Designing a minibinder for a pyridoxamine 5'-phosphate oxidase family protein

This site poses a problem of mixed chemistry. Aromatic and aliphatic side chains lie among acids, bases and exposed backbone, so a binder has to cover greasy surface without stranding the polar groups beside it. The target is a pyridoxamine 5'-phosphate oxidase family protein from Spirochaetia, possibly a single domain of it.

The target sequence is: MDAYRKQREKIFQKLGKAKQMVLATSFEGRTTARTMSCVFIDGCFYFQTDRTFLKYGQMKGNPSVALCFDNIQIEGVAVDLGHPLDACNATFAAAYQQAYPGSYAAYSGIETEVLFRVEPLRITCYEYENHEPVMKIISCKEESYRELWPLGGPR

Our starting binder, 91 residues long, is: LAKIPKGVSAAGYRLLADLAFLNLQEKGKLDRSKPIKVRATVIEIDPSGKVTETRVETEIPVPDPPADHDIDDGYVIDLDGNRVYVLLEEQ

A model of the two together, with the target as the first chain:
Amino acid sequence: MDAYRKQREKIFQKLGKAKQMVLATSFEGRTTARTMSCVFIDGCFYFQTDRTFLKYGQMKGNPSVALCFDNIQIEGVAVDLGHPLDACNATFAAAYQQAYPGSYAAYSGIETEVLFRVEPLRITCYEYENHEPVMKIISCKEESYRELWPLGGPR
Amino acid sequence: LAKIPKGVSAAGYRLLADLAFLNLQEKGKLDRSKPIKVRATVIEIDPSGKVTETRVETEIPVPDPPADHDIDDGYVIDLDGNRVYVLLEEQ
Repeated sequence: MDAYRKQREKIFQKLGKAKQMVLATSFEGRTTARTMSCVFIDGCFYFQTDRTFLKYGQMKGNPSVALCFDNIQIEGVAVDLGHPLDACNATFAAAYQQAYPGSYAAYSGIETEVLFRVEPLRITCYEYENHEPVMKIISCKEESYRELWPLGGPR
Repeated sequence: LAKIPKGVSAAGYRLLADLAFLNLQEKGKLDRSKPIKVRATVIEIDPSGKVTETRVETEIPVPDPPADHDIDDGYVIDLDGNRVYVLLEEQ
């Protein structure tokens, strides 16, 4: 397994099937952020929101977003997939119901609910190995992996 | 799945549900084993300025934490352009 696939696999193993993640959105110079209930399917990040919310308008005007959990930052593109209960979204709806049964019961049937998929472009992890900092960078389009060692790295 | 009360828009219901949840959570009274019982008045103001008030008594499934909301001015604008407010009643 090449370094890109190995490091990408480690990240999704840490994430599991679902995590609360911070979503940052921006449009016309205004940036906002909040925690979202995310599920992970086939290397993409999914969540629901409401079409009347500020973050919806921001993602529609500017689909470039960031997600953050612990030491993991994902830069990606948010894609509007319509209503979470539409038949084409059944795989998401099942995963969301399993991970977030209360939010599913409360929100998923509301007509203004909308599903977004974030397709990752770049995943960055800030870690320590042998007491030295390392930034691990996964470039999803190029399928490449590199490390940056600010203090020179192990010898 | 939750059912929207009669006379209440989807946006009004979402705001009602979120405010009811946050109110109990902030007061330390949220019991995740039971639906949230809520009494409220939903106020909708259409683009012409016509005001509609709907009194609601309903139960809301407890959402999973945390739901973050972008309610900047204490109201939402629904898909028809109506301004929607919710006033929670005590108890």

Nothing here is measured: the structures are computed, and each change in binding reflects how a model rates the variant's interface. Every mutation is made in the binder and judged against the incumbent, the best design so far, beginning with this one.

1. P63E ranks far lower. The loop proline rests against the target's Y107, whereas the glutamate variant cannot be placed with confidence. Swapping a rigid, nonpolar ring for a flexible acid probably costs both packing and loop shape.

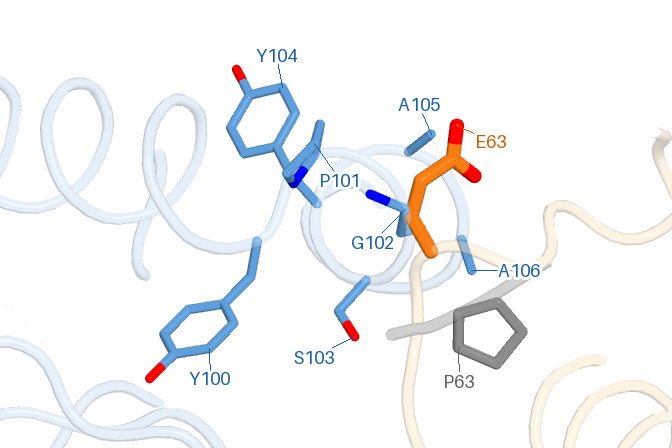
P63E laid onto the earlier design's pose near target residues Y100 to A106, with the old side chain gray, the new one orange and the target blue. Throughout, dashed lines are the polar contacts of just the one model drawn; only those that persist from model to model count as bonds in the text.

2. A67F leaves predicted affinity about unchanged. This loop alanine has no steady partner, and phenylalanine only grazes the target's Y107, apparently burying too little to matter. We keep alanine.

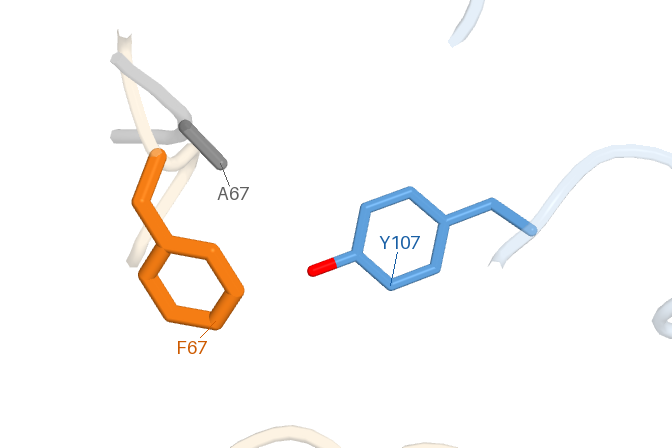
A67F beside the target's Y107.

3. A10L is predicted to destabilize the complex severely. In the first helix, alanine sits against the target's E111 and T112; with leucine, no reliable pose emerges. A branched, greasy side chain may be ill suited to these polar neighbors.

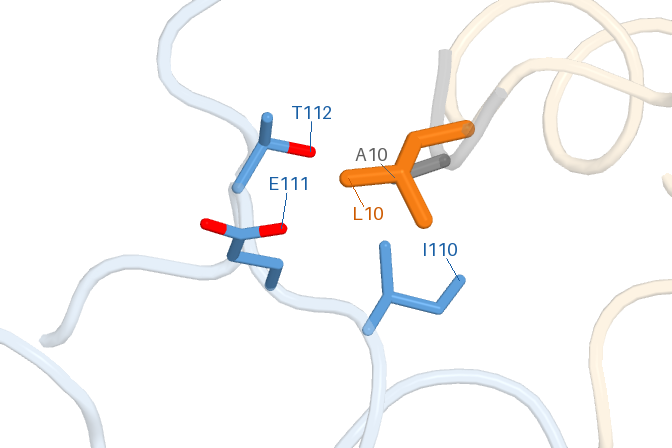
A10L with the target's I110, E111 and T112.

4. A10N ranks about level with the incumbent. Asparagine touches the target's I110 and E111 and hydrogen-bonds to E111. So the position accepts something larger than alanine, which suggests that leucine's difficulty is shape or polarity. Alanine stays.

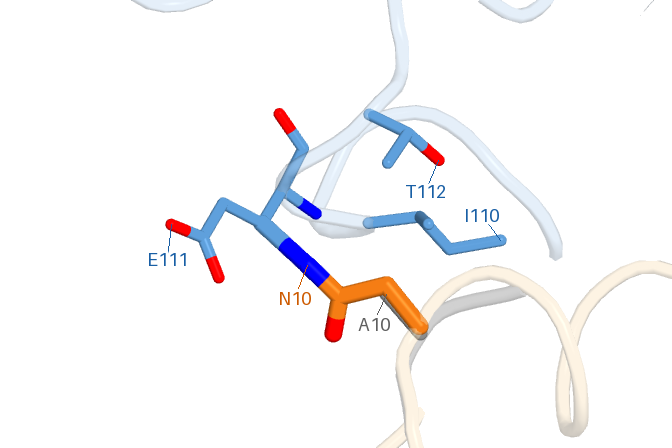
A10N with the target's I110, E111 and T112.

5. D72E is a better predicted binder and becomes the incumbent. Either acid on this strand forms a salt bridge with the target's R30, but glutamate's extra methylene may let the pair meet more comfortably. Elsewhere, binder P63 gains contact with target A106, and binder D70 hydrogen-bonds to the backbone of target L54.

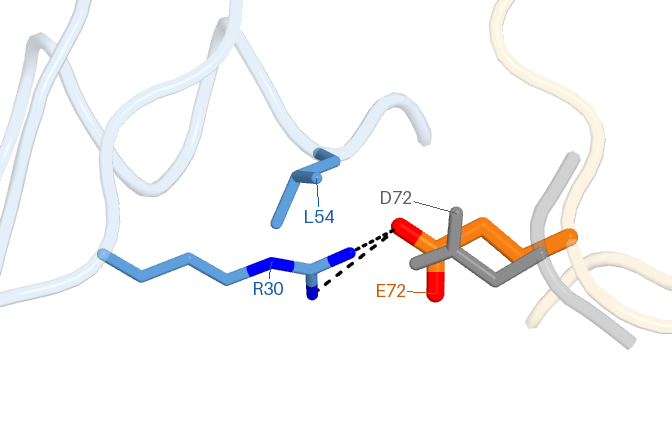
D72E with the target's R30 and L54.

6. With L1Y, predicted affinity is much lower. The terminal leucine lies against the target's Y104, S108 and G109; tyrosine trades S108 for L85 and A105. Binder D70 gains a salt bridge to target R34, but the contacts that arrived with D72E disappear. The larger ring may shift the binder, though these exchanges hardly explain so large a drop.

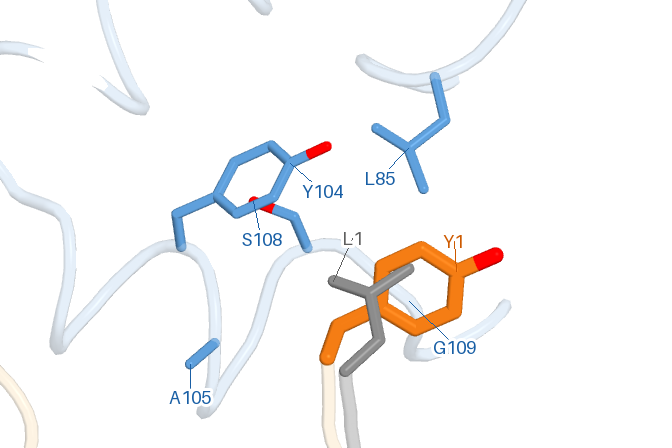
L1Y among the target's L85, Y104, A105, S108 and G109.

7. N82T ranks lower. Neither side chain at this strand position makes steady contact with the target, yet binder P63 loses target A106 and binder L79 loses target T112. Any effect is presumably indirect, through the binder's own conformation.

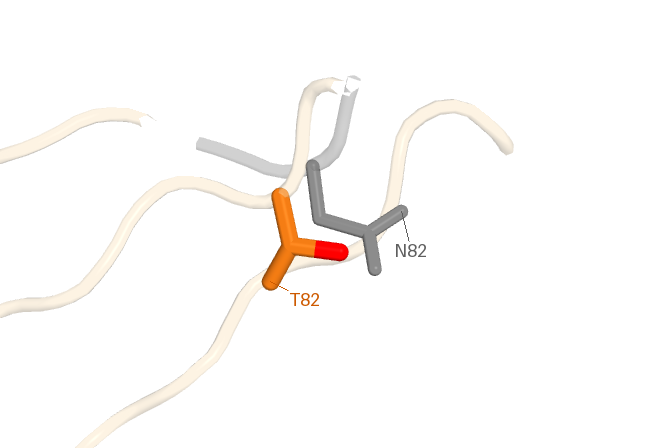
N82T, with no target residue close enough to draw.

8. A67W makes a poorer predicted binder. Alanine now brushes the target's Y107, while tryptophan finds no steady partner, and the neighboring binder D68 picks up target M36. Since phenylalanine was tolerated, the larger indole may disturb the loop while burying nothing in return.

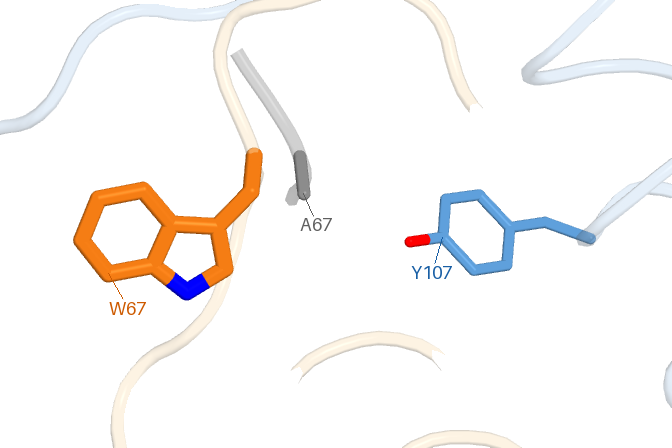
A67W near the target's Y107.

9. L79E is predicted to destabilize the complex. The loop leucine leans on the target's R51 and T112. Glutamate keeps T112 and forms a salt bridge with R51, but also approaches the target's acidic E111, and binder R14 loses its salt bridge to target D50. Repulsion and lost nonpolar surface may outweigh the new ion pair.

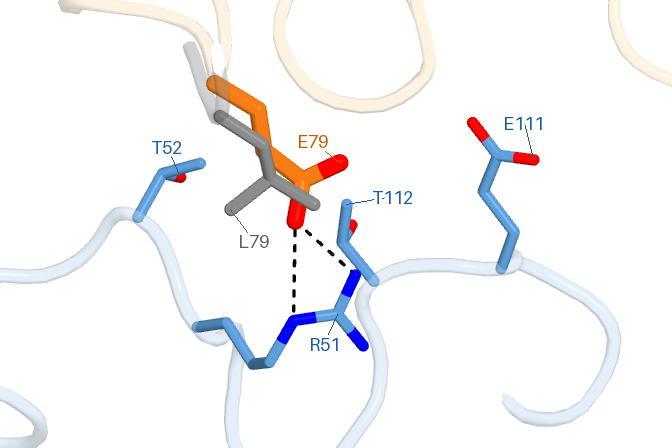
L79E with the target's R51, T52, E111 and T112.

10. Predicted affinity is lower for D68L. This loop aspartate hydrogen-bonds to the target's T49, touches F53 and forms a salt bridge with K55, although it lies near the acidic E113. Leucine holds none of these contacts. The carboxylate's partnerships seem worth more than relief from the nearby like charge.

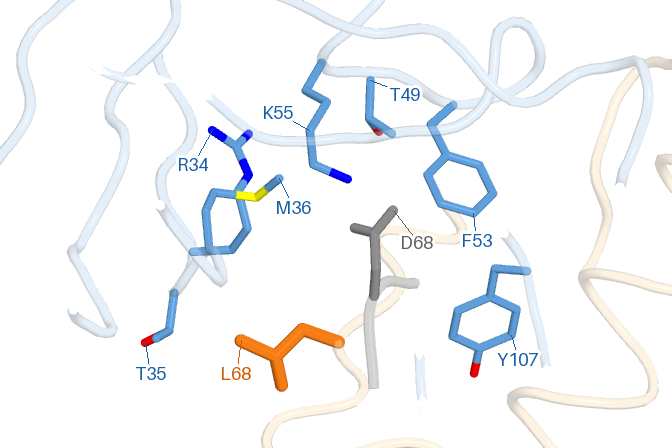
D68L amid target residues including T49, F53 and K55.

11. D18P ranks far below the incumbent. Aspartate hydrogen-bonds to the target's Y107, and the proline variant has no dependable placement. Proline lacks the backbone NH that a helix needs, so distortion of the first helix is a likely cause.

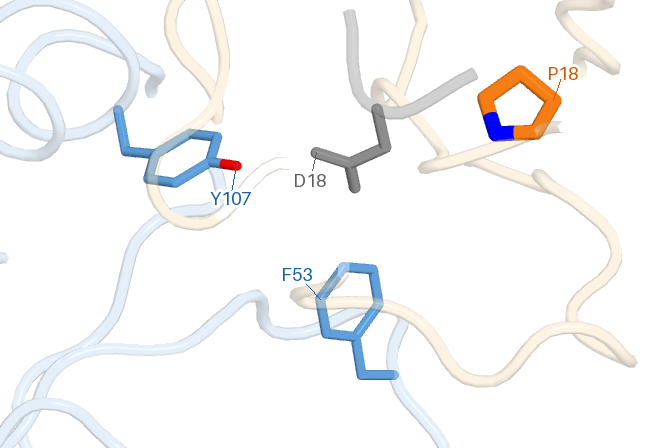
D18P laid onto the earlier design's pose, near the target's F53 and Y107.

12. P63L is a much poorer predicted binder. Proline touches the target's A106 and Y107, leucine only Y107, and the adjacent binder D64 slips off target G102. Both an acid and a hydrophobe fare badly here, which points to proline's compact shape and its restraint of the backbone.

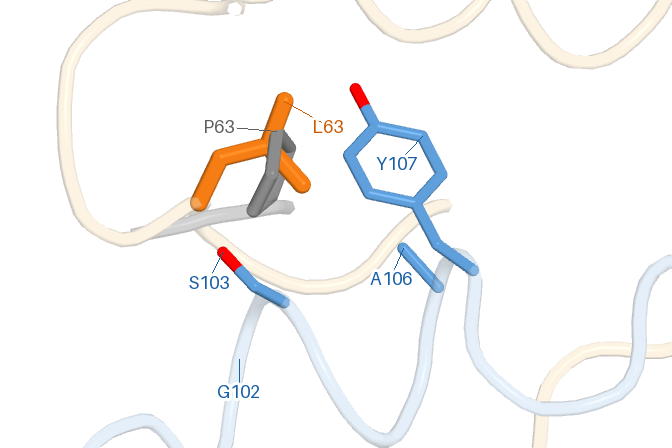
P63L with the target's G102, S103, A106 and Y107.

13. For R14E, predicted affinity is far lower. From the first helix, arginine lies against the target's F53 and Y107 and forms salt bridges with D50 and E113. The model cannot settle on a pose for glutamate, plausibly because the mutation aims an acid at acids and shortens the side chain that covered the rings.

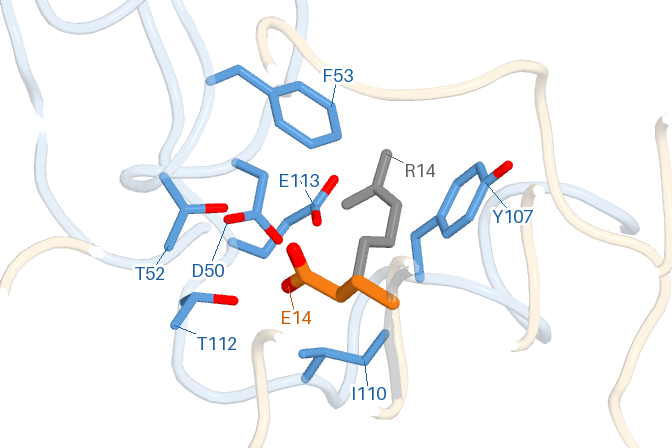
R14E laid onto the earlier design's pose, with target residues including D50, F53, Y107 and E113.

14. Y13F is essentially a tie. Either ring on the first helix rests on the target's I110, so the hydroxyl appears dispensable in this design. Binder P63 loses target A106 here too, suggesting that this contact alone decides little. Tyrosine remains.

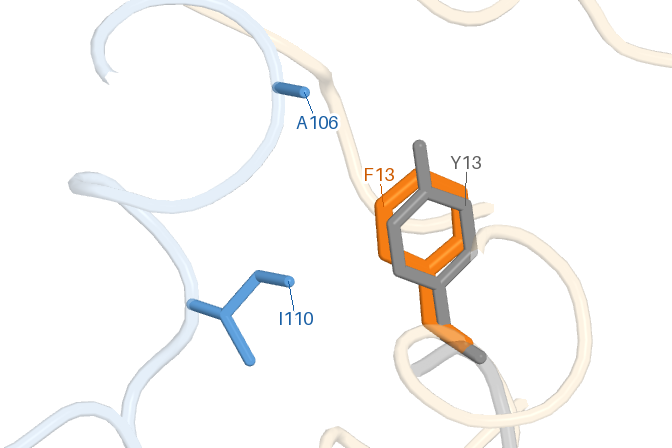
Y13F with the target's A106 and I110.

15. D70W ranks lower. The strand aspartate packs against the target's F53 and L54, hydrogen-bonds to the backbone of L54 and K55, and forms a salt bridge with K55. Tryptophan merely skims F53. A small carboxylate can pair with both backbone NH groups and a lysine, and an indole probably offers no substitute.

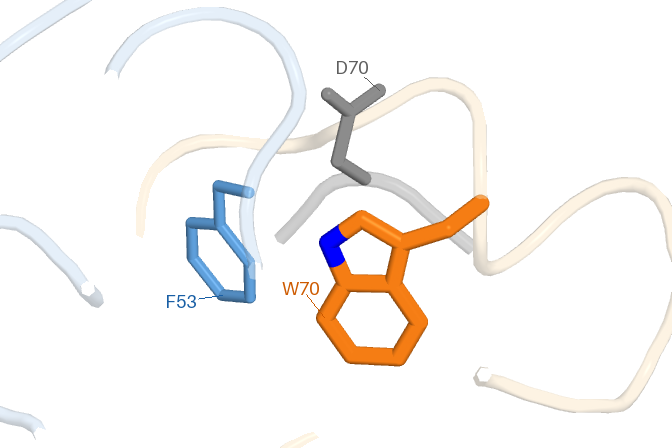
D70W near the target's F53, with the old binder laid onto the new pose.

16. H69L is predicted to stabilize the complex greatly and becomes the incumbent, retaining D72E. The loop histidine makes only glancing contact with the target's F53 and K55, whereas leucine packs against F53. Binder D68 also gains contact with target M36 and a hydrogen bond from its own backbone to target K55. A nonpolar side chain likely suits the phenyl ring and helps seat the loop.

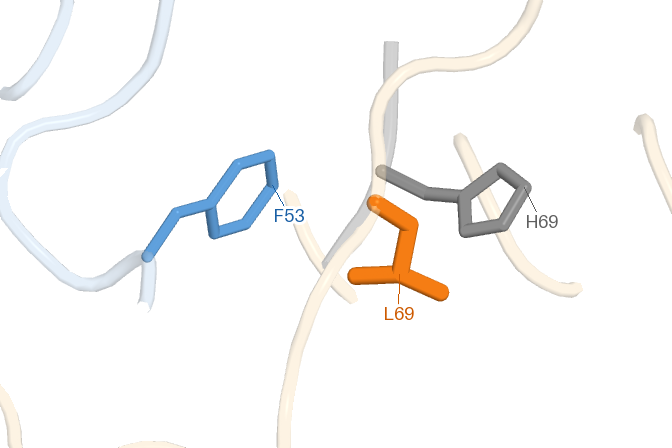
H69L beside the target's F53.

17. D18G ranks higher and takes over as incumbent. Aspartate's hydrogen bond and packing with the target's Y107 vanish, and glycine has no steady partner. Binder R14 also loses target D50, while binder L1 gains target A105 and G109, and binder I4 gains target I110. Removing the side chain may let the binder settle differently, though the contacts do not establish why. The earlier proline result thus looks more like a backbone problem than a lost hydrogen bond.

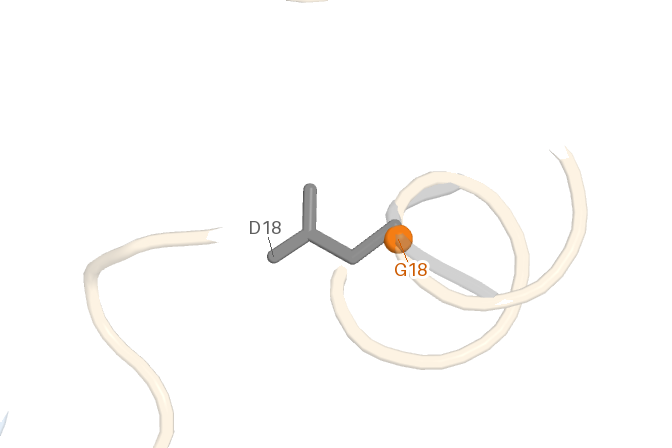
D18G with the old binder laid onto the new pose and no target residue close enough to draw.

The best design overall is D18G+H69L+D72E, which ranks far higher than the start and has a confidently predicted interface.

Its sequence is: LAKIPKGVSAAGYRLLAGLAFLNLQEKGKLDRSKPIKVRATVIEIDPSGKVTETRVETEIPVPDPPADLDIEDGYVIDLDGNRVYVLLEEQ

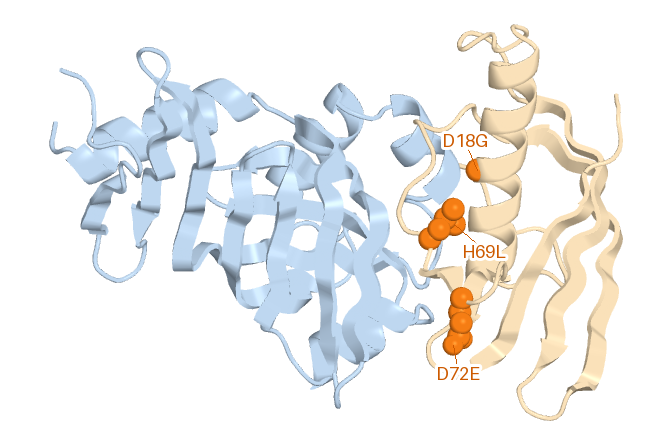
The whole final complex, with the target pale blue, the binder pale orange and the side chains that differ from the start as orange spheres.

What, then, does this target want? The predictions favor nonpolar cover for its F53, Y107 and I110. On the binder, that means P63 against Y107, an aromatic ring at 13 against I110, and R14 spanning F53 and Y107 while pairing with the target's E113. Leucine is favored at binder positions 1, 69 and 79, although L69's contact with target F53 is not a steady feature of the final model.

The predictions also favor acids facing the target's basic residues: binder D68 with K55, D70 with R34, K55 and the nearby backbone, and the longer E72 with R30. Binder position 10 takes alanine or asparagine, and position 18, in the improved design, does better with glycine than aspartate.

They disfavor acids at binder positions 14 and 79, hydrophobes in place of D68 or D70, either tested replacement for P63, threonine at 82 and proline within the first helix. Nor does extra bulk pay for leucine at 10, tyrosine at 1 or tryptophan at 67.